Side-chain substitutions in a minibinder against AmsE

The target is amylovoran biosynthesis protein AmsE from Bacteroidia.

Target sequence: MKYSVLLSVYKKEQPVFFQQSLDSIFNQTLLPDEIVLVKDGPLTDDLERIIANFSIQFSRLKIITLSINQGLGKALNEGLSHCTFELVARMDTDDIAKRNRFEKQIDVFQKMPEVDVVGAWVDEFEDNCNNVISTRRLPEHHKDIYKFAQMRNPINHPVVMFRKSAVLAAGGYRHFPLLEDYYLWVRMLNTGAKFYNIQESLLYFRFSTAMLKRRGGWTYAVNELKFHCEMWKMHFISLGVLVKSTPIHFVIRLLPNYLRLVFYRKFLRD

Starting binder: DDDDFDFDDIDLSKEDLLIMLIIMMASFIKFVRNGGSDEFDEDDPESGYKGEYYESNSEEGFEVLLLVMIMLLILILEKQ

Structure prediction before any mutation:
């Protein structure tokens, strides 16, 4: 089965990280048949040099240029429209794909032709890949993914491979701040798309403590509550689920990470 | 140590829910006293790329506070 790799790069990307990400794609045991790279607005000279060098070395690179920064969702929609193949692997420009990621994801599509979305776990690292600080694990099978999605993001976006036709049938990426990927998954689940998560880590996710701090507080809690209300409006969750779960999630977002863990251990000991 | 805890299986008492209401009110008061928003990179606002965030205005916080208070009160009343 043939597949495209889709990336979007913008001017704030670090050249060293970007080089490492491109190298990890080039070192795969199953090489992509196409790489679609969206330049999301003007780039730094260092990033342009990396792209130019990669273009010489890899003839299956398709470059799509946006004149101004549009944001990841719009950039991915534009890049998706230029992907030749039905299977599309998505990748951030600062992560490192494990050597056999694409081979394993393609194998799932071959063995399970009904599946539209294949995710996996990710290892979060600081500084270098030898310093893995955590692993984000997700449920394996569609029915558990569907239940999980009602209150938590069921797919690690940096490590996803999906059918282009299934994404387009759900309307593609649509704007929802900080939750555009989760919003896509919910819409795909509502259209009947089938999901599977490989039960191992296939990507090193570059992590910083600043990311964790910015995913808490009133701004994030308010945005997440709006998203839960949207899921209710879409009939993805019931009013009972909304009222019973959402306020607890909201309050927990307001706690610092230490207190959040203490709270969780105290009330989940049964 | 991710923030994706499964809260759907939590069985909270009436007293636990009242403590959560107090935590929410205290956190909101602290948020208002601290100016109501975090700074955002105005030179190049990012959407969707990791490592950056999006800010909402603090005025939405009052409406959301009231909604969450109502939901918590409903849960407290159900714990007869």
């Amino acid at each position: 089965m043939k597949y495209s790799v889709l990336l979007s790069v913008y001017k704030k990307e670090q050249p060293v990280f970007f080089q490492q990400s491109l190298d990890s794609i080039f070192n795969q045991t199953l090489l992509p048949d196409e790489i679609v790279l969206v330049k999301d607005g003007p780039l730094t000279d260092d990033l342009e040099r990396i792209i130019a060098n990669f273009s010489i070395q890899f003839s299956r690179l398709k470059i799509i240029t946006l004149s101004i920064n549009q944001g990841l969702g719009k950039a991915l929609n534009e890049g998706l429209s230029h992907c030749t193949f039905e299977l599309v692997a998505r990748m951030d420009t600062d992560d490192i794909a494990k050597r056999n990621r694409f081979e394993k994801q393609i194998d799932v599509f071959q063995k399970m032709p009904e599946v539209d979305v294949v995710g996996a776990w990710v290892d979060e690292f600081e500084d270098n890949c030898n310093n893995v600080i955590s692993t984000r694990r997700l449920p394996e099978h569609h029915k558990d993914i569907y239940k999980f999605a009602q209150m938590r993001n069921p797919i690690n976006h940096p490590v996803v491979m999906f059918r282009k036709s299934a994404v387009l049938a759900a309307g593609g990426y649509r704007h929802f701040p900080l939750l555009e990927d989760y919003y896509l998954w919910v819409r795909m689940l509502n259209t009947g798309a089938k999901f599977y998560n490989i039960q191992e880590s296939l990507l090193y996710f570059r992590f910083s403590t600043a990311m964790l701090k910015r995913r808490g507080g009133w701004t994030y809690a308010v945005n997440e509550l709006k998203f839960h209300c949207e899921m209710w409006k879409m009939h993805f969750i019931s009013l009972g689920v909304l009222v019973k779960s959402t306020p607890i999630h909201f309050v927990i977002r307001l706690l610092p990470n230490y207190l959040r863990l203490v709270f969780y251990r105290k009330f989940l000991r049964d | 140590d991710d923030d994706d805890f499964d809260f759907d299986d939590i069985d909270l008492s009436k007293e636990d829910l009242l403590i959560m209401l107090i935590i929410m009110m205290a956190s909101f008061i602290k948020f208002v006293r601290n100016g109501g928003s975090d700074e955002f990179d105005e030179d190049d606002p990012e959407s969707g790329y990791k490592g950056e965030y999006y800010e909402s205005n603090s005025e939405e916080g009052f409406e959301v506070l009231l909604l969450v208070m109502i939901m918590l009160l409903i849960l407290i009343l159900e714990k007869q």

All structures and changes in binding described here are computational predictions, unconfirmed by measurement.

The first mutant changes binder aspartate 1 to glycine and serine 27 to asparagine. The starting design, our initial reference, has no reliable placement on the target. After these substitutions, the predicted affinity is about the same. The mutant cannot be placed reliably either, and the reference stays.

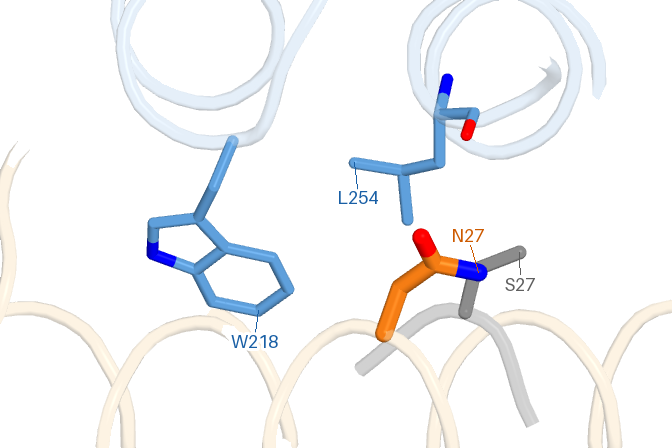
Serine 27 to asparagine near target Trp218 and Leu254, with the old side chain gray, the new one orange and target residues blue. Throughout, dashed lines are the polar contacts of just the one model drawn; the text goes by what most predictions agree on, which may be fewer bonds.

Next come lysine 50 to tyrosine in helix 2 and glycine 61 to serine in helix 3, neither with known contacts. Carrying both, the binder forms a stronger predicted interaction and becomes the reference. A defined pose appears: Tyr50 rests on target Pro177 and Leu178, while Ser61 packs against target Trp218 and hydrogen-bonds to it. Either or both may anchor the binder.

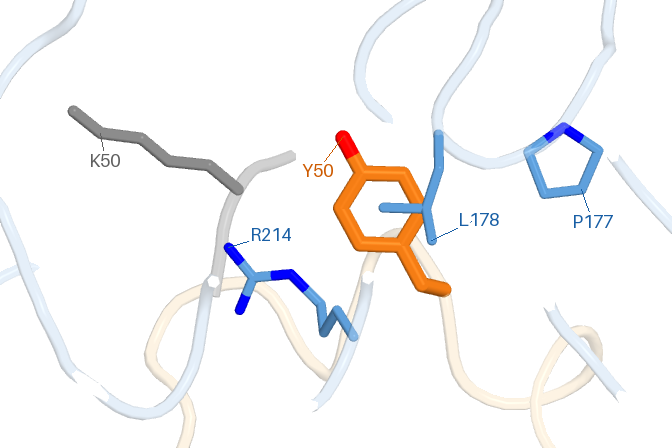
Lysine 50 to tyrosine near target Pro177, Leu178 and Arg214, with the old binder overlaid on the new pose.

Glutamate 52 to proline alters a helix 2 residue that only grazes target His175. This mutant is predicted to bind about as strongly as the reference, which stays. Pro52 has no lasting contact, but the nearby binder backbone gains hydrogen bonds to target Tyr10, Asn69 and Leu72, perhaps offsetting any cost.

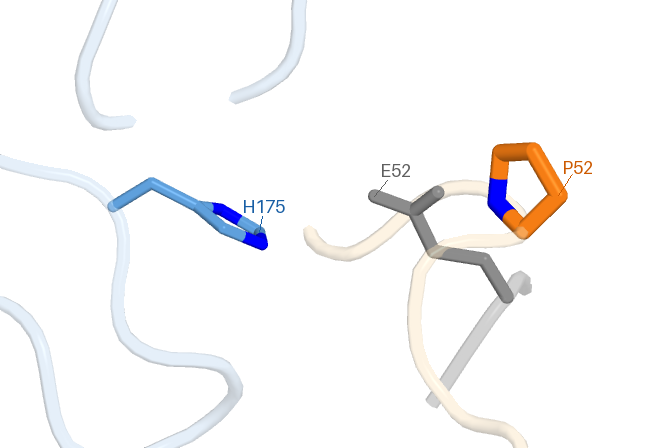
Glutamate 52 to proline beside target His175.

Phenylalanine 31 to leucine is paired with leucine 67 to phenylalanine. In helix 1, Phe31 lies against target Trp218; in helix 3, Leu67 brushes target Leu225. With these engineered in, the target is expected to find the binder a looser partner, so both are dropped. Leu31 still meets Trp218 and Phe67 packs on target Leu225 and Cys229, but binder Met24 loses Trp218. Poorer packing around that tryptophan may be responsible.

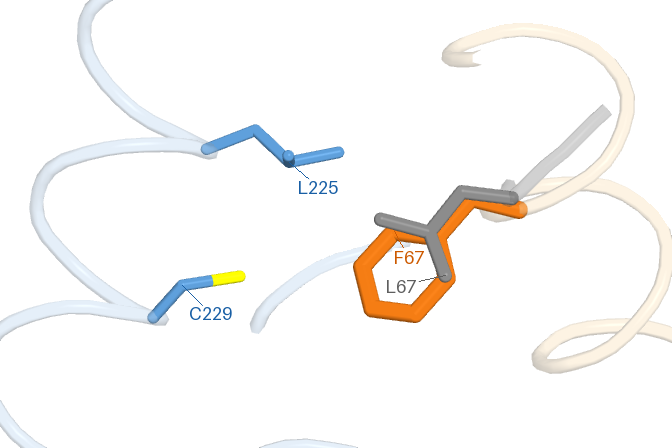
Leucine 67 to phenylalanine beside target Leu225 and Cys229.

Tyrosine 53 to lysine comes with methionine 71 to glutamine. Tyr53 covers target Pro177, Leu178 and Thr219, and Met71 sits on target Thr246 and Pro247. After these substitutions, the predicted affinity is far lower, and the reference stays. No reliable pose remains. Both put polar groups on largely nonpolar patches, though their effects cannot be separated.

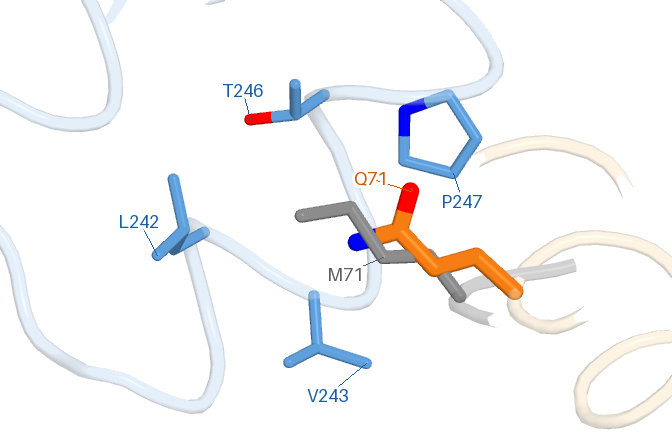
Methionine 71 to glutamine near target Leu242, Val243, Thr246 and Pro247.

Leucine 75 to histidine changes a helix 3 residue lying on target Val243 and Lys244. Carrying it, the binder forms a weaker predicted interaction, and leucine is kept. His75 retains Lys244 but loses Val243, suggesting that a polar ring suits this surface less well than an aliphatic chain.

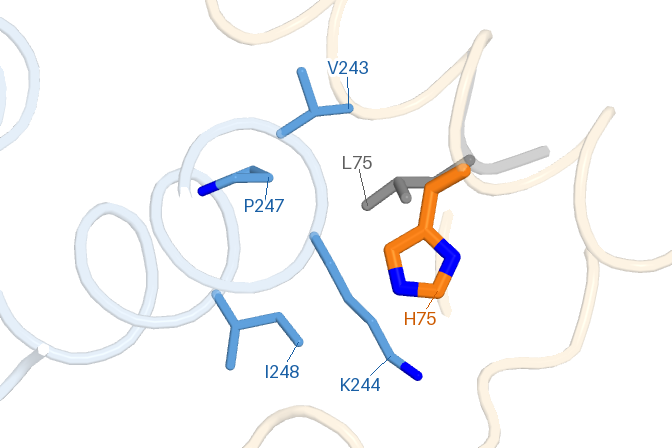
Leucine 75 to histidine near target Val243, Lys244, Pro247 and Ile248.

Leucine 72 to serine, also in helix 3, replaces a side chain packed against target Pro247. This mutant is predicted to bind far more weakly than the reference and is set aside. The pose becomes uncertain from this substitution alone. Serine is probably too small and polar to cover the proline ring, and may also destabilize the helix.

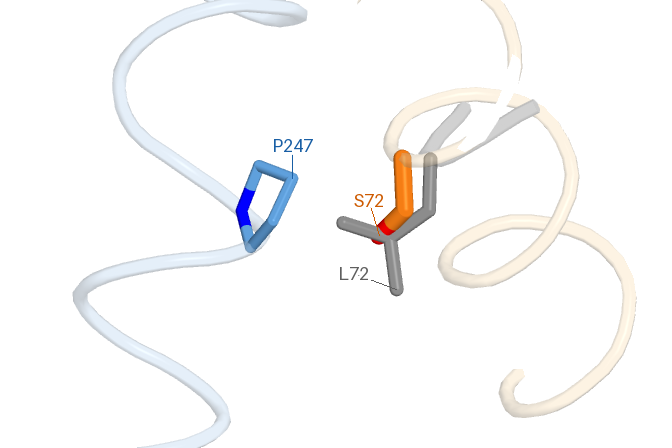
Leucine 72 to serine beside target Pro247.

Phenylalanine 28 to methionine is combined with glutamate 39 to lysine. Phe28 presses on target Trp218, while Glu39, in a loop, has no lasting contact. With these in place, the target is expected to find a looser partner, and neither is kept. Met28 still touches Trp218, Lys39 stays free, and binder Met24 loses target Leu254. A flexible chain may fit tryptophan less well than a ring, but the charge reversal could also matter.

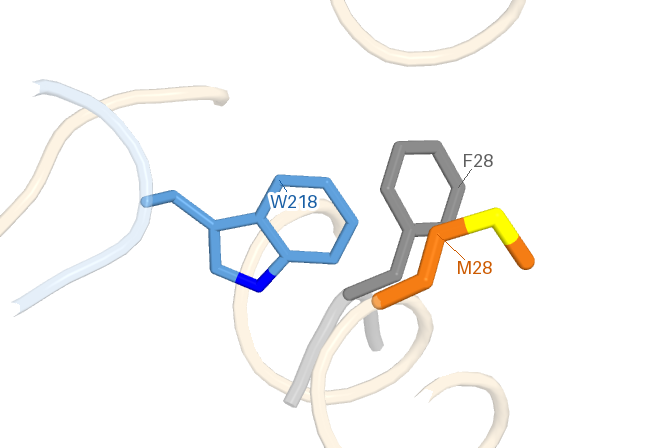
Phenylalanine 28 to methionine beside target Trp218.

Phenylalanine 31 to alanine and glutamate 46 to alanine alter, respectively, a contact with target Trp218 and a salt bridge to target Arg214. After these substitutions, the predicted affinity is lower, so the reference stays. Ala31 no longer reaches the target, and Ala46 only skims target Asp94, Met211 and Arg214. Lost packing, lost charge pairing or both could explain the decline.

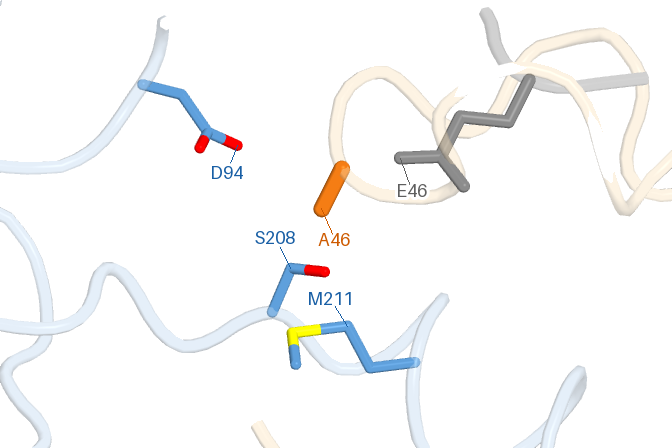
Glutamate 46 to alanine near target Asp94, Ser208 and Met211, with the old binder overlaid on the new pose.

Phenylalanine 5 to tyrosine adds a hydroxyl in the N-terminal loop, where Phe5 contacts target Phe263 and Tyr264 and its backbone hydrogen-bonds to target Arg152. Carrying it, the binder forms a predicted interaction that roughly matches that of the reference, which stays. Tyr5 rests on target Tyr264 and Leu268, and the Arg152 bond disappears. This loop seems to tolerate some rearrangement.

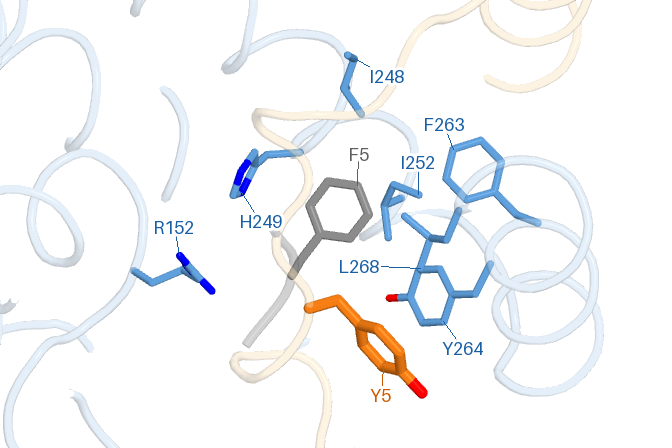
Phenylalanine 5 to tyrosine near target Arg152, Phe263, Tyr264 and Leu268.

Phenylalanine 31 to isoleucine accompanies tyrosine 53 to phenylalanine. The original residues touch target Trp218 and the target's Pro177, Leu178 and Thr219 patch, respectively. This mutant is predicted to bind more weakly and is dropped. Ile31 keeps Trp218, but binder Met24 and Leu65 lose it, and Phe53 loses Thr219. Every replacement of Phe31 has fared worse, hinting that its ring matters, although none is tested alone.

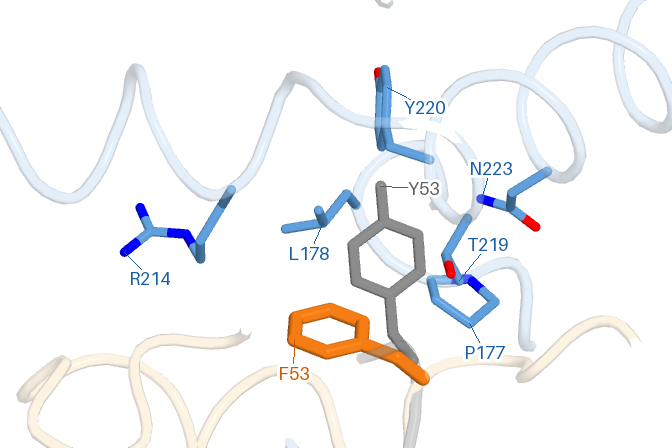
Tyrosine 53 to phenylalanine near target Pro177, Leu178 and Thr219.

Methionine 20 to tryptophan joins leucine 67 to methionine. Met20, in helix 1, lies on target Ile248 and Val251, and Leu67 just reaches target Leu225. With these engineered in, the target is expected to find a looser partner, and the reference stays. Trp20 extends to target Pro247, Phe263 and Phe267, and Met67 packs on Leu225. However, binder Leu12 loses Ile248 and binder Met24 loses Trp218, so the larger ring may be displacing its neighbors.

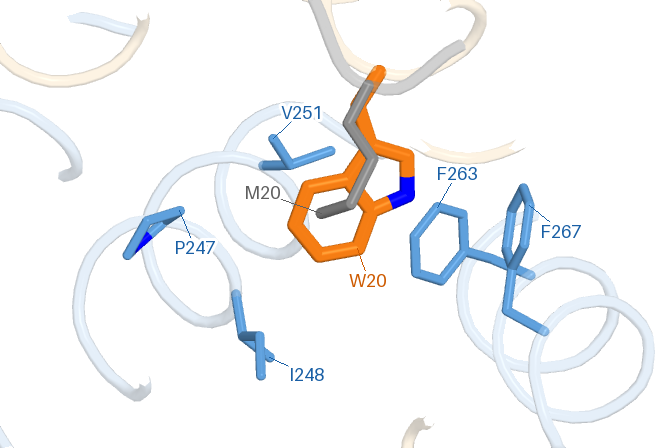
Methionine 20 to tryptophan among target Pro247, Ile248, Val251, Phe263 and Phe267.

Leucine 12 to isoleucine is paired with glutamate 78 to glutamine. Leu12, in the N-terminal loop, touches target Ile248, Phe263 and Phe267; Glu78 has no lasting contact. After these substitutions, the predicted affinity is lower, and both are dropped. Gln78 stays free, Ile12 loses Phe263, and binder Asp6 loses its salt bridge to target Arg152. Isoleucine's branching near the backbone may shift the loop, though its role is not isolated.

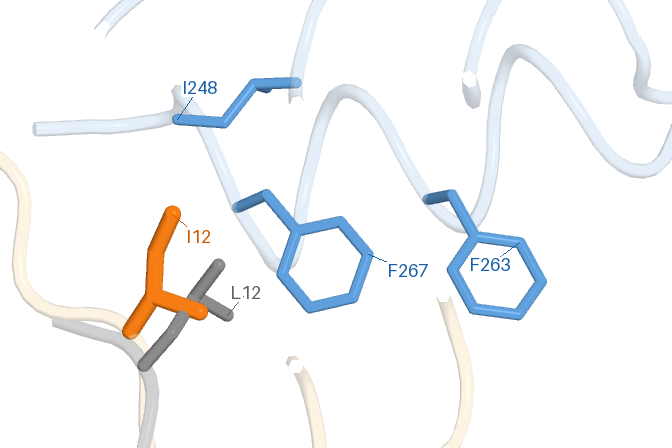
Leucine 12 to isoleucine beside target Ile248, Phe263 and Phe267.

Methionine 24 to leucine changes a helix 1 residue nestled against target Trp218, Phe250 and Leu254. Carrying it, the binder forms a stronger predicted interaction and becomes the reference. Leu24 keeps Trp218 and Phe250 but gives up Leu254, while binder Leu67 settles onto target Leu225. The less flexible leucine may seat the helices better between the aromatic rings.

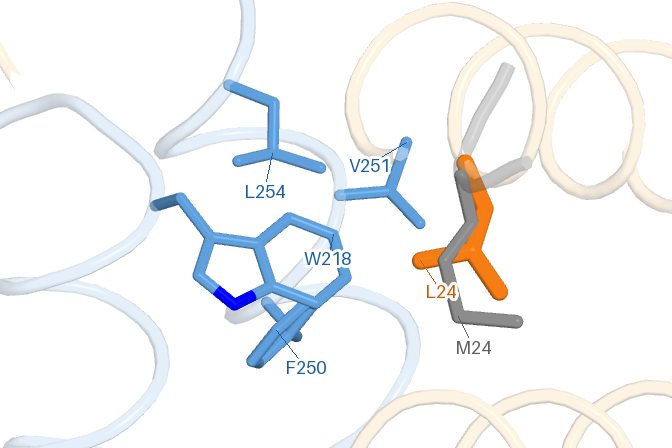
Methionine 24 to leucine among target Trp218, Phe250, Val251 and Leu254.

Phenylalanine 7 to tryptophan comes with leucine 12 to phenylalanine, both in the N-terminal loop. Phe7 touches target Ile248, His249 and Ile252, and Leu12 touches target Ile248, Phe263 and Phe267. This mutant is predicted to bind more strongly, and both are kept. Trp7 lies on Ile252, Phe263 and target Tyr264, while Phe12 holds Ile248 and Phe267. Binder Asp8 gains a hydrogen bond to His249. The larger rings may suit this aromatic surface, with Trp7 taking over Phe263, but neither can be credited alone.

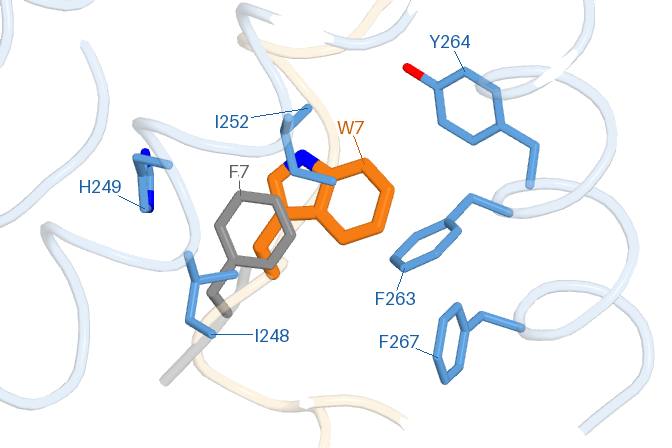
Phenylalanine 7 to tryptophan near target Ile248, His249, Ile252, Phe263, Tyr264 and Phe267.

The best design carries Trp7, Phe12, Leu24, Tyr50 and Ser61. It has a confidently modelled interface and is predicted to bind far better than the starting design.

Final binder: DDDDFDWDDIDFSKEDLLIMLIILMASFIKFVRNGGSDEFDEDDPESGYYGEYYESNSEESFEVLLLVMIMLLILILEKQ

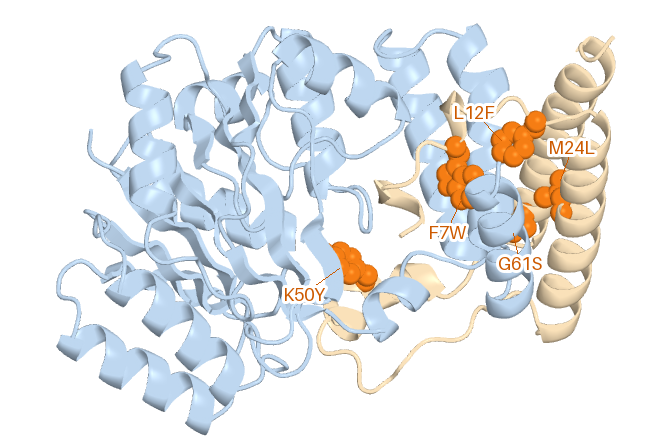
The final complex, with the target pale blue, the binder pale orange and side chains that differ from the start as orange spheres.

The predictions favor a binder that covers the target's nonpolar surface with well-fitted side chains. Target Trp218 is central, surrounded by binder Leu24, Phe28, Phe31 and Leu65, with a hydrogen bond from Ser61. The target stretch from Val243 to Pro247 favors nonpolar residues at binder positions 71, 72 and 75, with the clearest evidence for leucine at 72 and 75. Target Phe263, Tyr264 and Phe267 accept aromatic rings from binder positions 7 and 12, and target Pro177 and Leu178 are covered by binder Tyr53 and Tyr50. Acidic binder residues, including Asp6 and Glu46, pair with target arginines, although their individual value is untested.

The predictions argue against polar replacements on the nonpolar face of helix 3 and, less firmly, against removing the rings at binder positions 28 and 31 or adding bulk at 20 and 67. New contacts are no guarantee of a predicted gain, especially when packing around target Trp218 is lost.